The binding site on the DUF583-containing protein from Desulfobacterales posed a mixed chemical problem. Its strands presented greasy side chains (M92, V93, V94, L100, V104, C106) close to acidic ones (D91, D105, D110), with polar residues such as N96, S98 and N101 between them and stretches of backbone open to hydrogen bonding. A binder therefore had to cover hydrophobic surface without stranding charge or leaving polar groups unsatisfied. The chain studied was:

Target sequence: MAKKTQPLSIIDQGLIIRGNIECDGELIIKGQVFGNIKAETLVIADTGIVESDCEVKNIIIGGDYNGNLTANGIMKILSTGKCSGKVLCQDMVVENGSTLNASVDCSLTD

The binder was a nanobody, a single antibody domain that reaches its target mainly through three loops, CDR1 to CDR3. The first incumbent was:

Starting nanobody: DVQLVESGGGLVQPGGSLRLSCAASESFISGKMMAWYRQGPGEQRELVAVISADGGTAYADSVKGRFTISRDNAKNMVYLLMSNLRPEDTAVYYCNRGQRKPWGQGTQVTVSS

Structure prediction before any mutation:
Amino acid sequence: MAKKTQPLSIIDQGLIIRGNIECDGELIIKGQVFGNIKAETLVIADTGIVESDCEVKNIIIGGDYNGNLTANGIMKILSTGKCSGKVLCQDMVVENGSTLNASVDCSLTD
Amino acid sequence: DVQLVESGGGLVQPGGSLRLSCAASESFISGKMMAWYRQGPGEQRELVAVISADGGTAYADSVKGRFTISRDNAKNMVYLLMSNLRPEDTAVYYCNRGQRKPWGQGTQVTVSS
């Protein structure tokens, strides 16, 4: 209904996680994550390294991403961001300087 | 319906330049990201460059610094300026938004000494 307080989780620099992460709200990754991620909003900071299959609504990539990504809402790659692997999205916004070595499928329509 | 018409390909020598053009319907291109892909002999189609609706660009590492994607929203056109071409750039080049069907016929770029 109304936008309420969403959980905020932060994986800070120096933390390395291998496994499955399921987050109801926003997840900010400054460290390293390997495995699988489900989140409402995923933010990969410029120091972040994520090699995971990700199912998210919104994603902002400022660091290194590699994997199979499904983004059902907003997808943005910042100037520091690198995205590799496979991407399924509706649309994307990229900043000059970003790198995209991924197959991109924008077949999520609407 | 949607029509994607790529043009501007040809035979060039290594180090040469080409400018590819993509004409698309307004409903397909307006307010949306657009991309160039390429498919070499026996290879899968790979992303080369992306331009988002606001004009931001991203490139694959293999072409960064040599290729420039641009768009002209008034003409519903997307372009790919290819400079310093190499034999490995030989491919059929396609424009699209992601991998949405149907694809155009593509335009052949051949880089050969």
């Amino acid at each position: 209904m109304a936008k309420k307080t969403q959980p905020l989780s932060i994986i800070d620099q120096g933390l390395i996680i291998r496994g499955n992460i399921e987050c109801d709200g926003e997840l900010i990754i400054k460290g390293q994550v390997f495995g699988n991620i489900k989140a409402e909003t995923l933010v990969i900071a410029d120091t972040g390294i994520v090699e995971s299959d990700c199912e998210v609504k919104n994603i902002i990539i400022g660091g290194d991403y590699n994997g199979n990504l499904t983004a059902n809402g907003i997808m943005k790659i910042l100037s520091t961001g690198k995205c590799s692997g496979k991407v399924l999205c509706q649309d994307m916004v990229v900043e000059n300087g970003s790198t995209l070595n991924a197959s991109v499928d924008c077949s999520l329509t609407d | 319906d949607v029509q994607l018409v790529e043009s501007g390909g040809g035979l060039v020598q290594p180090g040469g330049s080409l400018r590819l053009s993509c004409a698309a319907s307004e409903s397909f291109i307006s307010g949306k990201m657009m991309a160039w892909y390429r498919q070499g002999p026996g290879e899968q189609r790979e992303l080369v460059a992306v331009i988002s609706a606001d004009g931001g660009t991203a490139y694959a590492d293999s072409v960064k610094g040599r290729f420039t994607i641009s768009r002209d929203n008034a003409k519903n056109m997307v372009y790919l300026l290819m400079s310093n071409l190499r034999p490995e750039d030989t491919a059929v080049y396609y424009c699209n938004r992601g991998q949405r069907k149907p694809w155009g016929q593509g335009t052949q770029v051949t880089v050969s000494s």

Residues were numbered sequentially along each chain, not by an antibody scheme. Structures were modelled, and whether a replacement raised, lowered or preserved binding was likewise judged by computation, not by experiment.

The first variant carried two CDR3 replacements, Q99M and R100G. The interaction made by the Q99M, R100G variant was predicted to lose a great deal of strength against the incumbent, and the starting design was retained. Binder Q99 had lain lightly against target S103, V104, D105 and C106, while the R100 side chain had hydrogen-bonded to the backbone of C106. The variant could not be placed reliably, so its own contacts were unknown. Glycine has no side chain with which to replace the arginine's bond, which may have contributed.

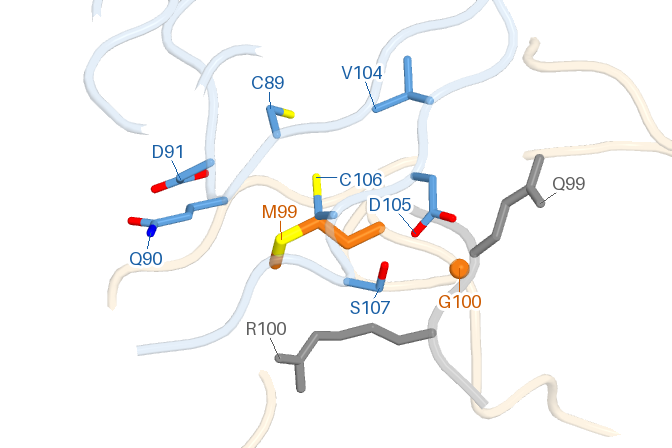
Q99M and R100G laid onto the earlier design's pose, with old side chains gray, new ones orange and target residues, including V104, D105 and C106, blue. Throughout, dashed lines are the polar contacts of just the one model drawn; the text goes by what most predictions agree on, which may be fewer bonds.

The second variant joined S52Q in CDR2 to R97N in CDR3. The status of S52Q with R97N was a predicted affinity far below the incumbent's, and the starting design stayed in place. Binder S52 had rested on target V93 and hydrogen-bonded through its side chain to the backbone of V94; R97 had made only slight contact with C106. No dependable placement was obtained for either new residue. Glutamine is longer than serine and may not have fitted the same small space, but the two effects could not be separated.

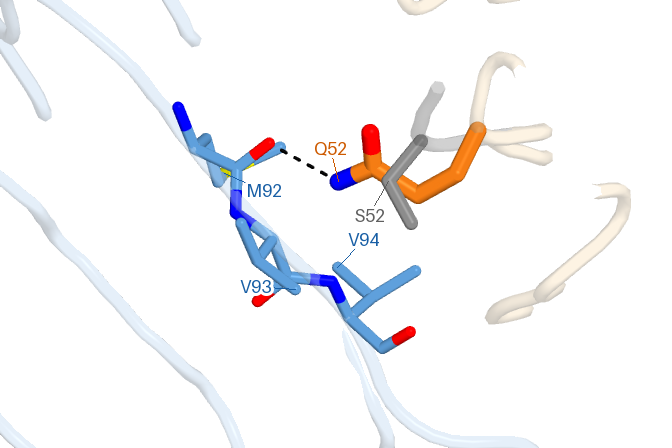
S52Q beside target residues M92, V93 and V94.

Two CDR2 positions changed in the next variant, D54S and Y59E. For D54S with Y59E, the model expected binding to fall plainly, and the incumbent was unchanged. Binder E59 kept the backbone-to-backbone hydrogen bond that Y59 had made with target L100. S54, however, lost the light contact of D54 with V93 and V94, and neighboring S52 no longer rested on V93. K64 gained a side-chain bond to the backbone of S98. A likely cost was the exchange of an aromatic ring for a negative charge at position 59, though D54S may have shared in it.

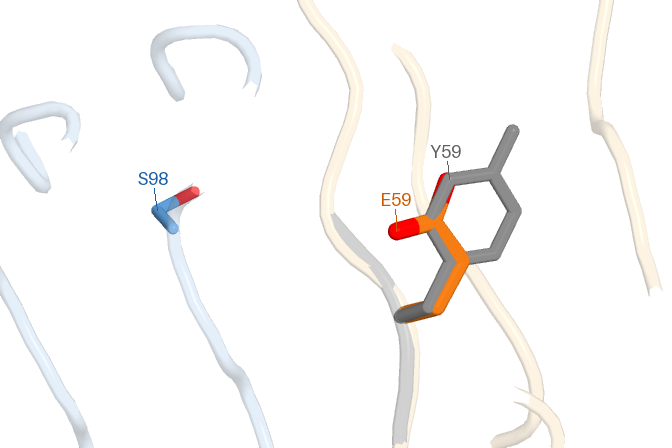
Y59E beside target residue S98.

The following variant paired M33K in CDR1 with Y59L in CDR2. The interaction made by the M33K, Y59L variant was expected to be far weaker than the incumbent's, so the starting design was kept. Binder M33 had bonded through its backbone to target D91 and covered M92 and C106 with its side chain, while Y59 had paired with the backbone of L100. The model gave no trustworthy position for the replacements. A charged lysine would be a poor substitute for methionine against M92 and C106, even with acidic D91 nearby, but the loss of tyrosine's ring was tested at the same time.

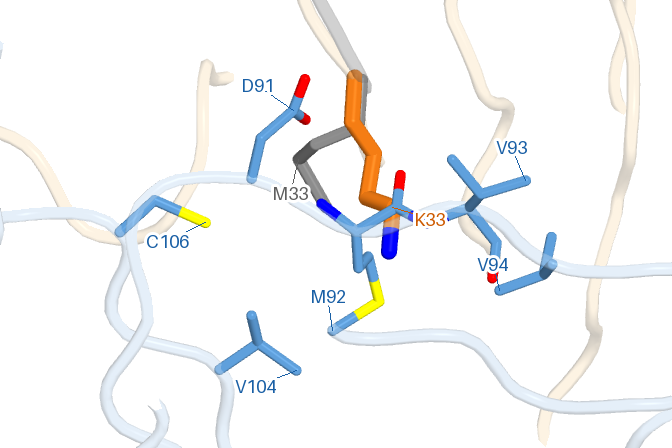
M33K laid onto the earlier design's pose, near target residues D91, M92 and C106.

Q99L was then tried alone in CDR3. The status of Q99L was a predicted affinity greatly diminished versus the incumbent, which remained the starting design. The loose contact of binder Q99 with target S103, V104, D105 and C106 gave way to closer packing of L99 against V104 and D105. Better local packing would not ordinarily predict such a loss, and the contacts did not explain it.

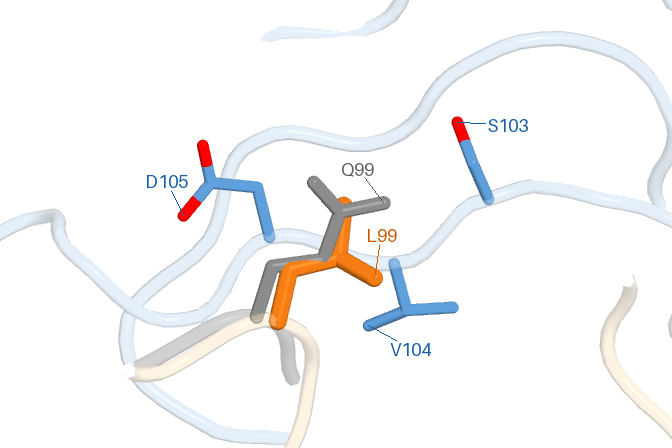
Q99L beside target residues S103, V104 and D105.

The neighboring CDR3 residue was changed in G98A. For G98A, the model expected binding to fall steeply, and the starting design again stayed. Binder G98 had only skimmed target V104, D105 and C106; the methyl group of A98 settled against C106. The addition was small and the new contact looked favorable, so the reason for the loss was not visible at the interface.

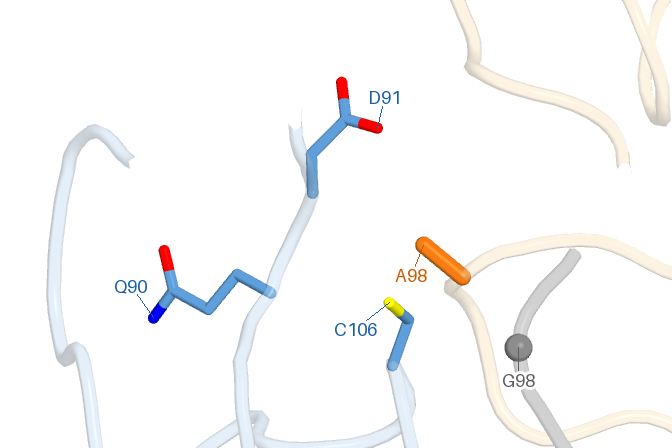
G98A, with the old binder laid onto the new pose, near target residues Q90, D91 and C106.

The next variant combined T57Q and Y59F, both in CDR2. The interaction made by the T57Q, Y59F variant was predicted to gain strength over the incumbent, and this design became the new incumbent. Binder T57 had bonded to target N96 through both its backbone and its side chain; Q57 kept only the backbone bond. F59 preserved the backbone pairing with L100. Phenylalanine retained tyrosine's aromatic ring without its polar hydroxyl, which may have suited the site, but the contacts showed no clear source of the gain, and neither replacement could be credited alone.

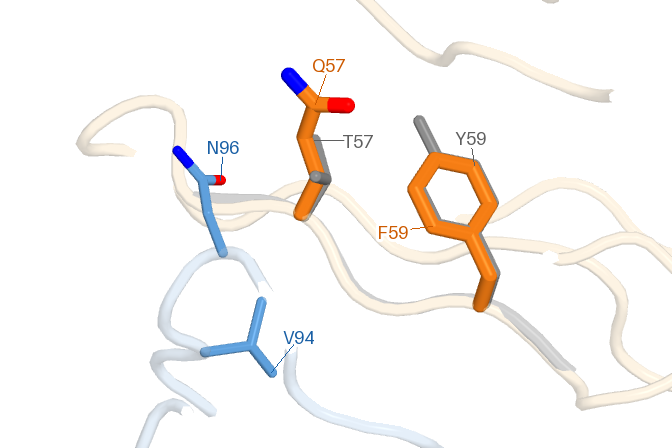
T57Q and Y59F beside target residues V94 and N96.

K32N in CDR1 was next joined to A58M in CDR2. The status of K32N with A58M was a predicted affinity far lower than the incumbent's, which was therefore kept. Binder K32 had made only marginal contact with target D91, whereas A58 had nestled against V94 and S98. The new side chains had no reliable placement. Methionine is much larger than alanine and may have crowded this part of the interface, although K32N also removed a positive charge near D91.

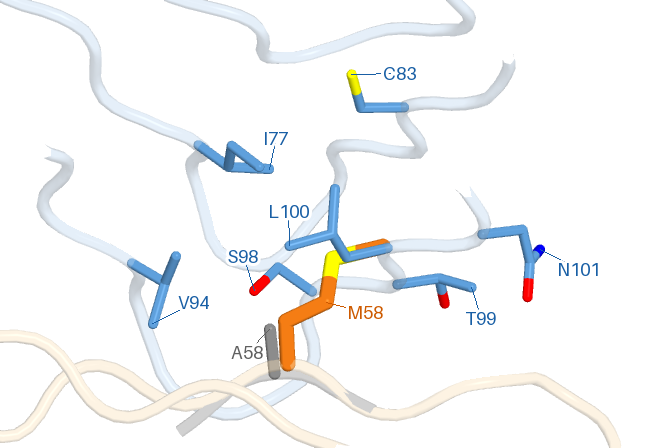
A58M laid onto the earlier design's pose, near target residues V94, S98 and L100.

Two further CDR2 replacements, V50I and A58G, were made together. For V50I with A58G, the model expected binding to hold at about the same level, and the incumbent was not replaced. Binder I50 covered target M92, V94 and L100 just as V50 had, in keeping with the similar greasy character of the two residues. G58 touched V94 and S98 only lightly. F59 gained a backbone bond with S98 and K64 a contact with G97, while M33 lost its packing against D91 and M92. These gains and losses may have offset one another.

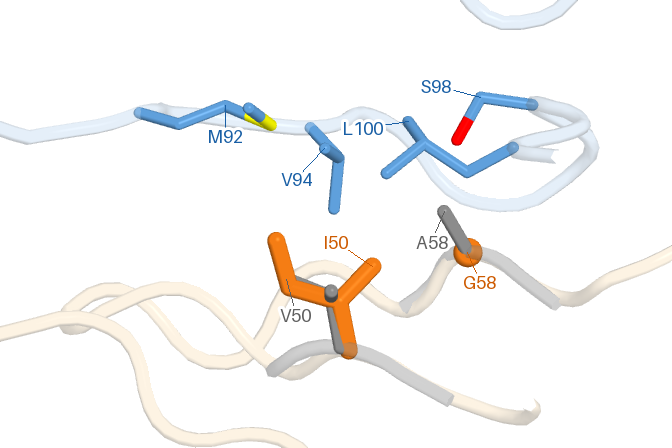
V50I and A58G beside target residues M92, V94, S98 and L100.

A58G returned in the next variant, now with G98R in CDR3. The interaction made by the A58G, G98R variant was predicted to gain strength over the incumbent, and this design took its place. Binder G58 made light contact with target V94, S98 and L100, and F59 again gained a backbone bond with S98. R98 packed against S107 and formed a salt bridge with D110. Nearby, R97 gained a side-chain bond to the backbone of C106 and Q99 came to rest on S103, while M33 lost its packing against D91. The pairing of positive arginine with negative D110 was a plausible source of the gain, though A58G was present as well.

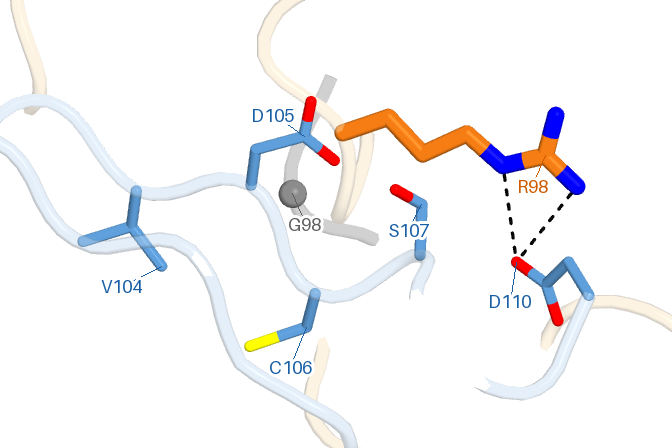
G98R beside target residues V104, D105, C106, S107 and D110.

The next variant placed Q57F in CDR2 together with Q99G in CDR3. The status of Q57F with Q99G was a predicted affinity far below the incumbent's, and the incumbent was retained. Binder Q57 had bonded through its backbone to target N96, and Q99 had rested on S103. Neither new residue could be positioned with assurance. A phenylalanine among polar neighbors, or a glycine with no side chain to cover S103, could have been at fault; the pair left this open.

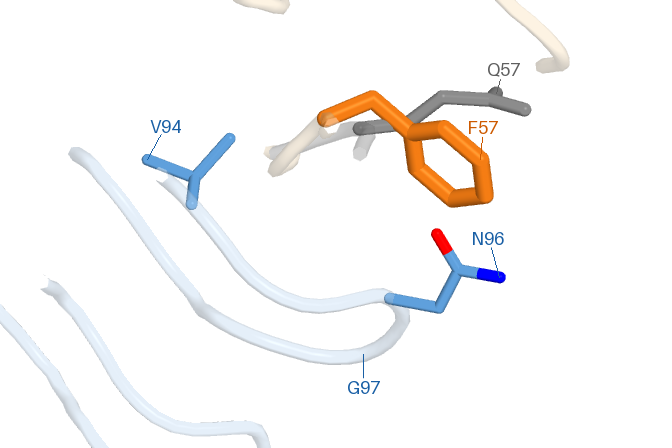
Q57F beside target residues V94, N96 and G97.

S52T and D54G then changed CDR2. For S52T with D54G, the model expected binding to fall heavily, and the incumbent stood. Binder S52 had rested on target V93 and bonded through its side chain to the backbone of V94, with D54 lightly touching V93 and V94. The modelled placement was too uncertain to show what became of these contacts. Threonine keeps serine's hydroxyl but adds bulk, which may have mattered; the loss of the aspartate side chain could not be excluded.

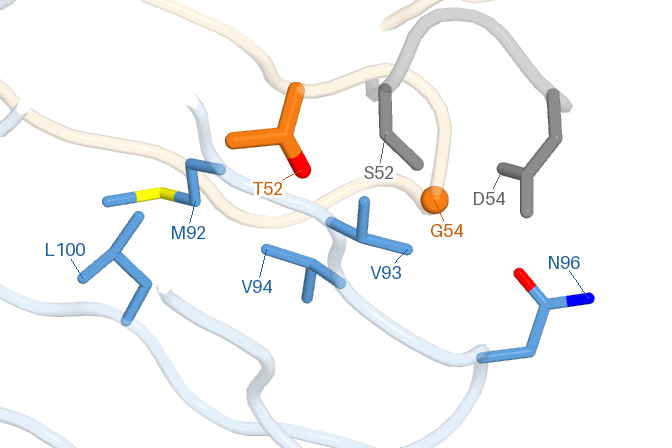
S52T and D54G beside target residues V93, V94 and N96.

M33K was tested again, this time with D54I. The interaction made by the M33K, D54I variant was predicted to lose much of its strength against the incumbent, which was kept. Binder M33 had held target D91 through its backbone and covered M92 and C106, and D54 had made slight contact with V93 and V94. No firm placement was found for the new residues. Lysine's charge was again a probable burden beside M92 and C106, but D54I confounded the comparison.

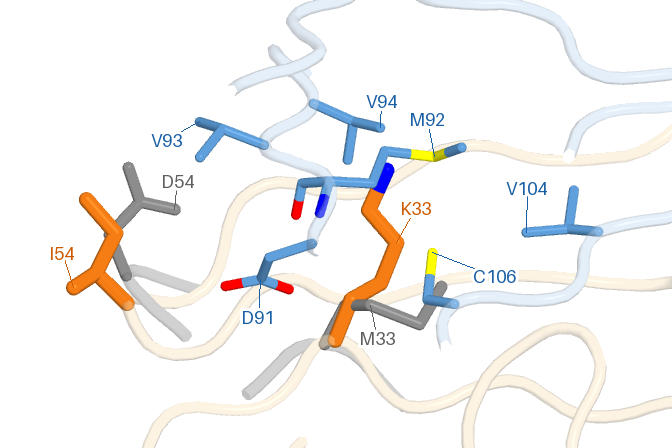
M33K and D54I laid onto the earlier design's pose, near target residues D91, M92, V93 and V94.

Q99L, already tried in the starting design, was now made alone in the incumbent. The status of Q99L here was a predicted affinity improved over the incumbent, and the variant became the new incumbent. Where binder Q99 had rested on target S103 alone, L99 covered S103, V104 and D105. R100 lost a salt bridge with D105. The greasy leucine probably suited V104, and its wider contact appeared to outweigh the lost charge pair. Because the same replacement had fared far worse in the starting design, its benefit seemed to depend on the changes made since, though which of them mattered was not resolved.

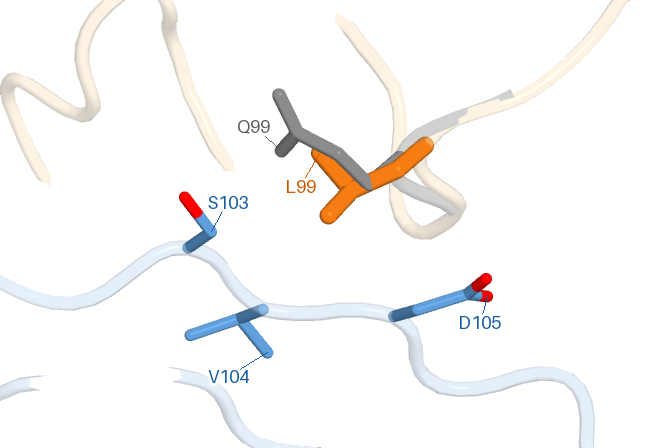
Q99L in the later design, beside target residues S103, V104 and D105.

The next variant combined M33F in CDR1 with G58L in CDR2. For M33F with G58L, the model expected binding to fall sharply, and the incumbent was unchanged. Binder M33 had kept its backbone bond to target D91 and its packing against C106; G58 had only grazed V94, S98 and L100. The variant's placement could not be relied upon. Both new side chains were hydrophobic, so greasiness alone was evidently not enough, and the added bulk at position 58 may have been harmful.

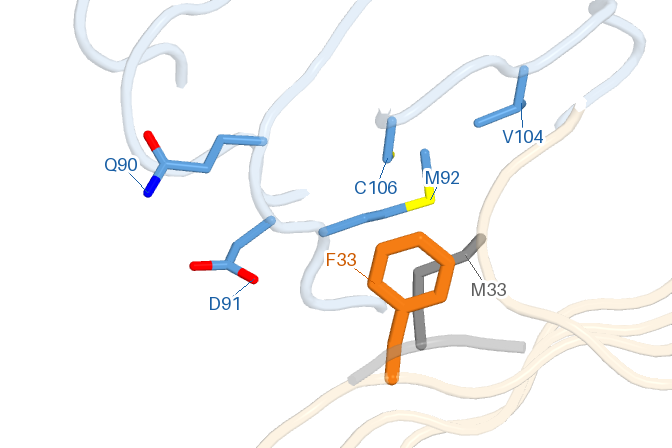
M33F beside target residues D91, M92, V104 and C106.

Q57M in CDR2 was then paired with R97G in CDR3. The interaction made by the Q57M, R97G variant was predicted to be plainly weaker than the incumbent's, which was retained. Binder M57 kept the backbone bond to target N96. G97 kept the backbone pairing with C106 but lost the arginine side chain's bond to that residue's backbone and its salt bridge with D110. K64 also lost its packing against G97, and L99 its contact with S103. Removal of a positive charge facing D110 was a reasonable explanation, with some contribution from Q57M still possible.

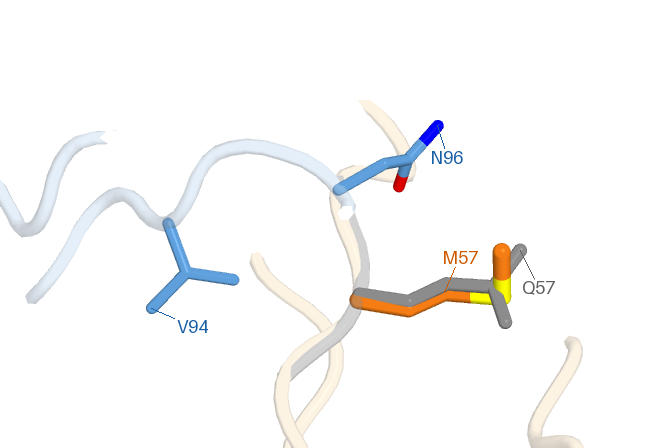
Q57M beside target residues V94 and N96.

G55S in CDR2 was next combined with L99M in CDR3. The status of G55S with L99M was a predicted affinity clearly diminished versus the incumbent, which stayed in place. Binder S55 touched target N96 as slightly as G55 had. M99 remained on S103 but lost the contacts of L99 with V104 and D105, while R100 regained its salt bridge with D105. The narrower coverage by M99 probably outweighed the recovered charge pair, although G55S was not tested separately.

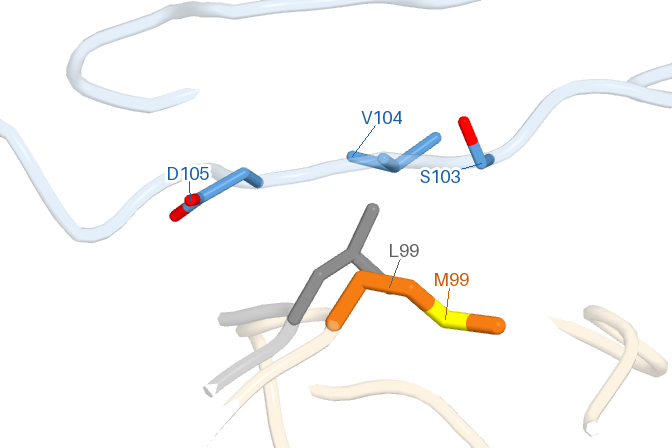
L99M beside target residues S103, V104 and D105.

The following variant carried M33Y in CDR1 and R97P in CDR3. For M33Y with R97P, the model expected binding to fall by a wide margin, and the incumbent was kept. Binder Y33 gained packing against target M92 and V104 and held that with C106, but the backbone bond to D91 disappeared. P97 made only faint contact with V104, D105 and C106, losing both bonds to C106 and the salt bridge with D110; R98 lost its own salt bridge with D110. Proline has neither arginine's charge nor its reach, which probably hurt, but the share due to M33Y was unknown.

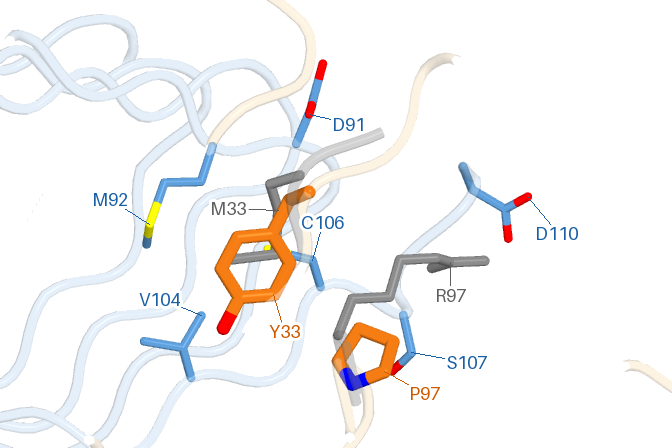
M33Y and R97P beside target residues D91, M92, C106 and D110.

G58K was made alone in CDR2. The interaction made by the G58K variant was predicted to lose a great deal of strength against the incumbent, which was not displaced. Binder G58 had made only light contact with target V94, S98 and L100, and the lysine could not be placed with any certainty. Here no second replacement clouded the result: a long, charged side chain was poorly tolerated in the model, probably because of its size, its charge or both.

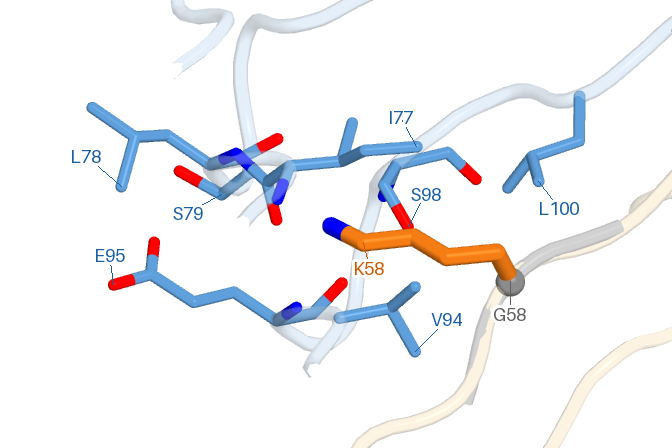
G58K laid onto the earlier design's pose, near target residues V94, E95, S98 and L100.

The best design overall was thus the variant that had introduced Q99L into the later background. It differed from the starting nanobody by T57Q, A58G, Y59F, G98R and Q99L, and its predicted affinity was far better.

Best nanobody: DVQLVESGGGLVQPGGSLRLSCAASESFISGKMMAWYRQGPGEQRELVAVISADGGQGFADSVKGRFTISRDNAKNMVYLLMSNLRPEDTAVYYCNRRLRKPWGQGTQVTVSS

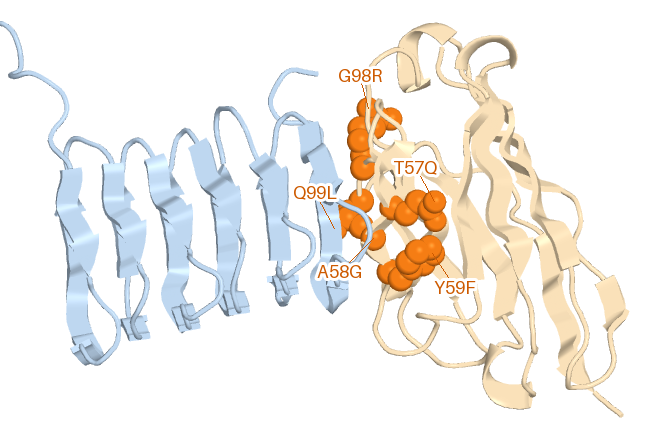
The whole modelled complex, with the target pale blue, the binder pale orange and the side chains that differ from the start shown as orange spheres.

Taken together, the predictions favored a binder that matched each part of this target with a different chemistry. Toward D110, they favored positive charge: in the best design, binder R97 and R98 both formed salt bridges with it, and R97 also held the backbone of C106. Every replacement of R97 accompanied a loss, though always beside a second change. At position 98, arginine arrived in an improved design, whereas alanine alone did badly in the starting one.

Position 99 favored leucine across S103, V104 and D105, but only in the later background. Methionine and glycine there accompanied losses, each alongside another replacement. Position 58 favored a very small residue. Glycine appeared in variants that held or improved, while methionine, leucine and lysine all did far worse, lysine on its own. Next to it, an aromatic residue at 59 was favored, with phenylalanine present in the improved designs and glutamate and leucine in weaker ones; the backbone pairing with L100, and later S98, ran through this residue.

M33 and S52 were best left alone. Lysine, phenylalanine and tyrosine at 33, and glutamine and threonine at 52, all coincided with large losses, though never as single changes. The original residues combined contact with hydrophobic surface and a hydrogen bond, to D91 and to the backbone of V94 respectively. D54 also appeared worth keeping, on similarly confounded evidence. At 50, valine and isoleucine seemed interchangeable. At 57, glutamine was favored over phenylalanine and methionine, again without isolation. The unchanged framework residues Y37, L47, D61 and K64 completed the modelled interface, with D61 bonded to N101 and paired with K82.

The features to avoid were therefore bulk at 58, charge in place of M33, and loss of the arginines facing D110. The two results for Q99L added a general caution: a replacement that fails in one design may still deserve testing in another.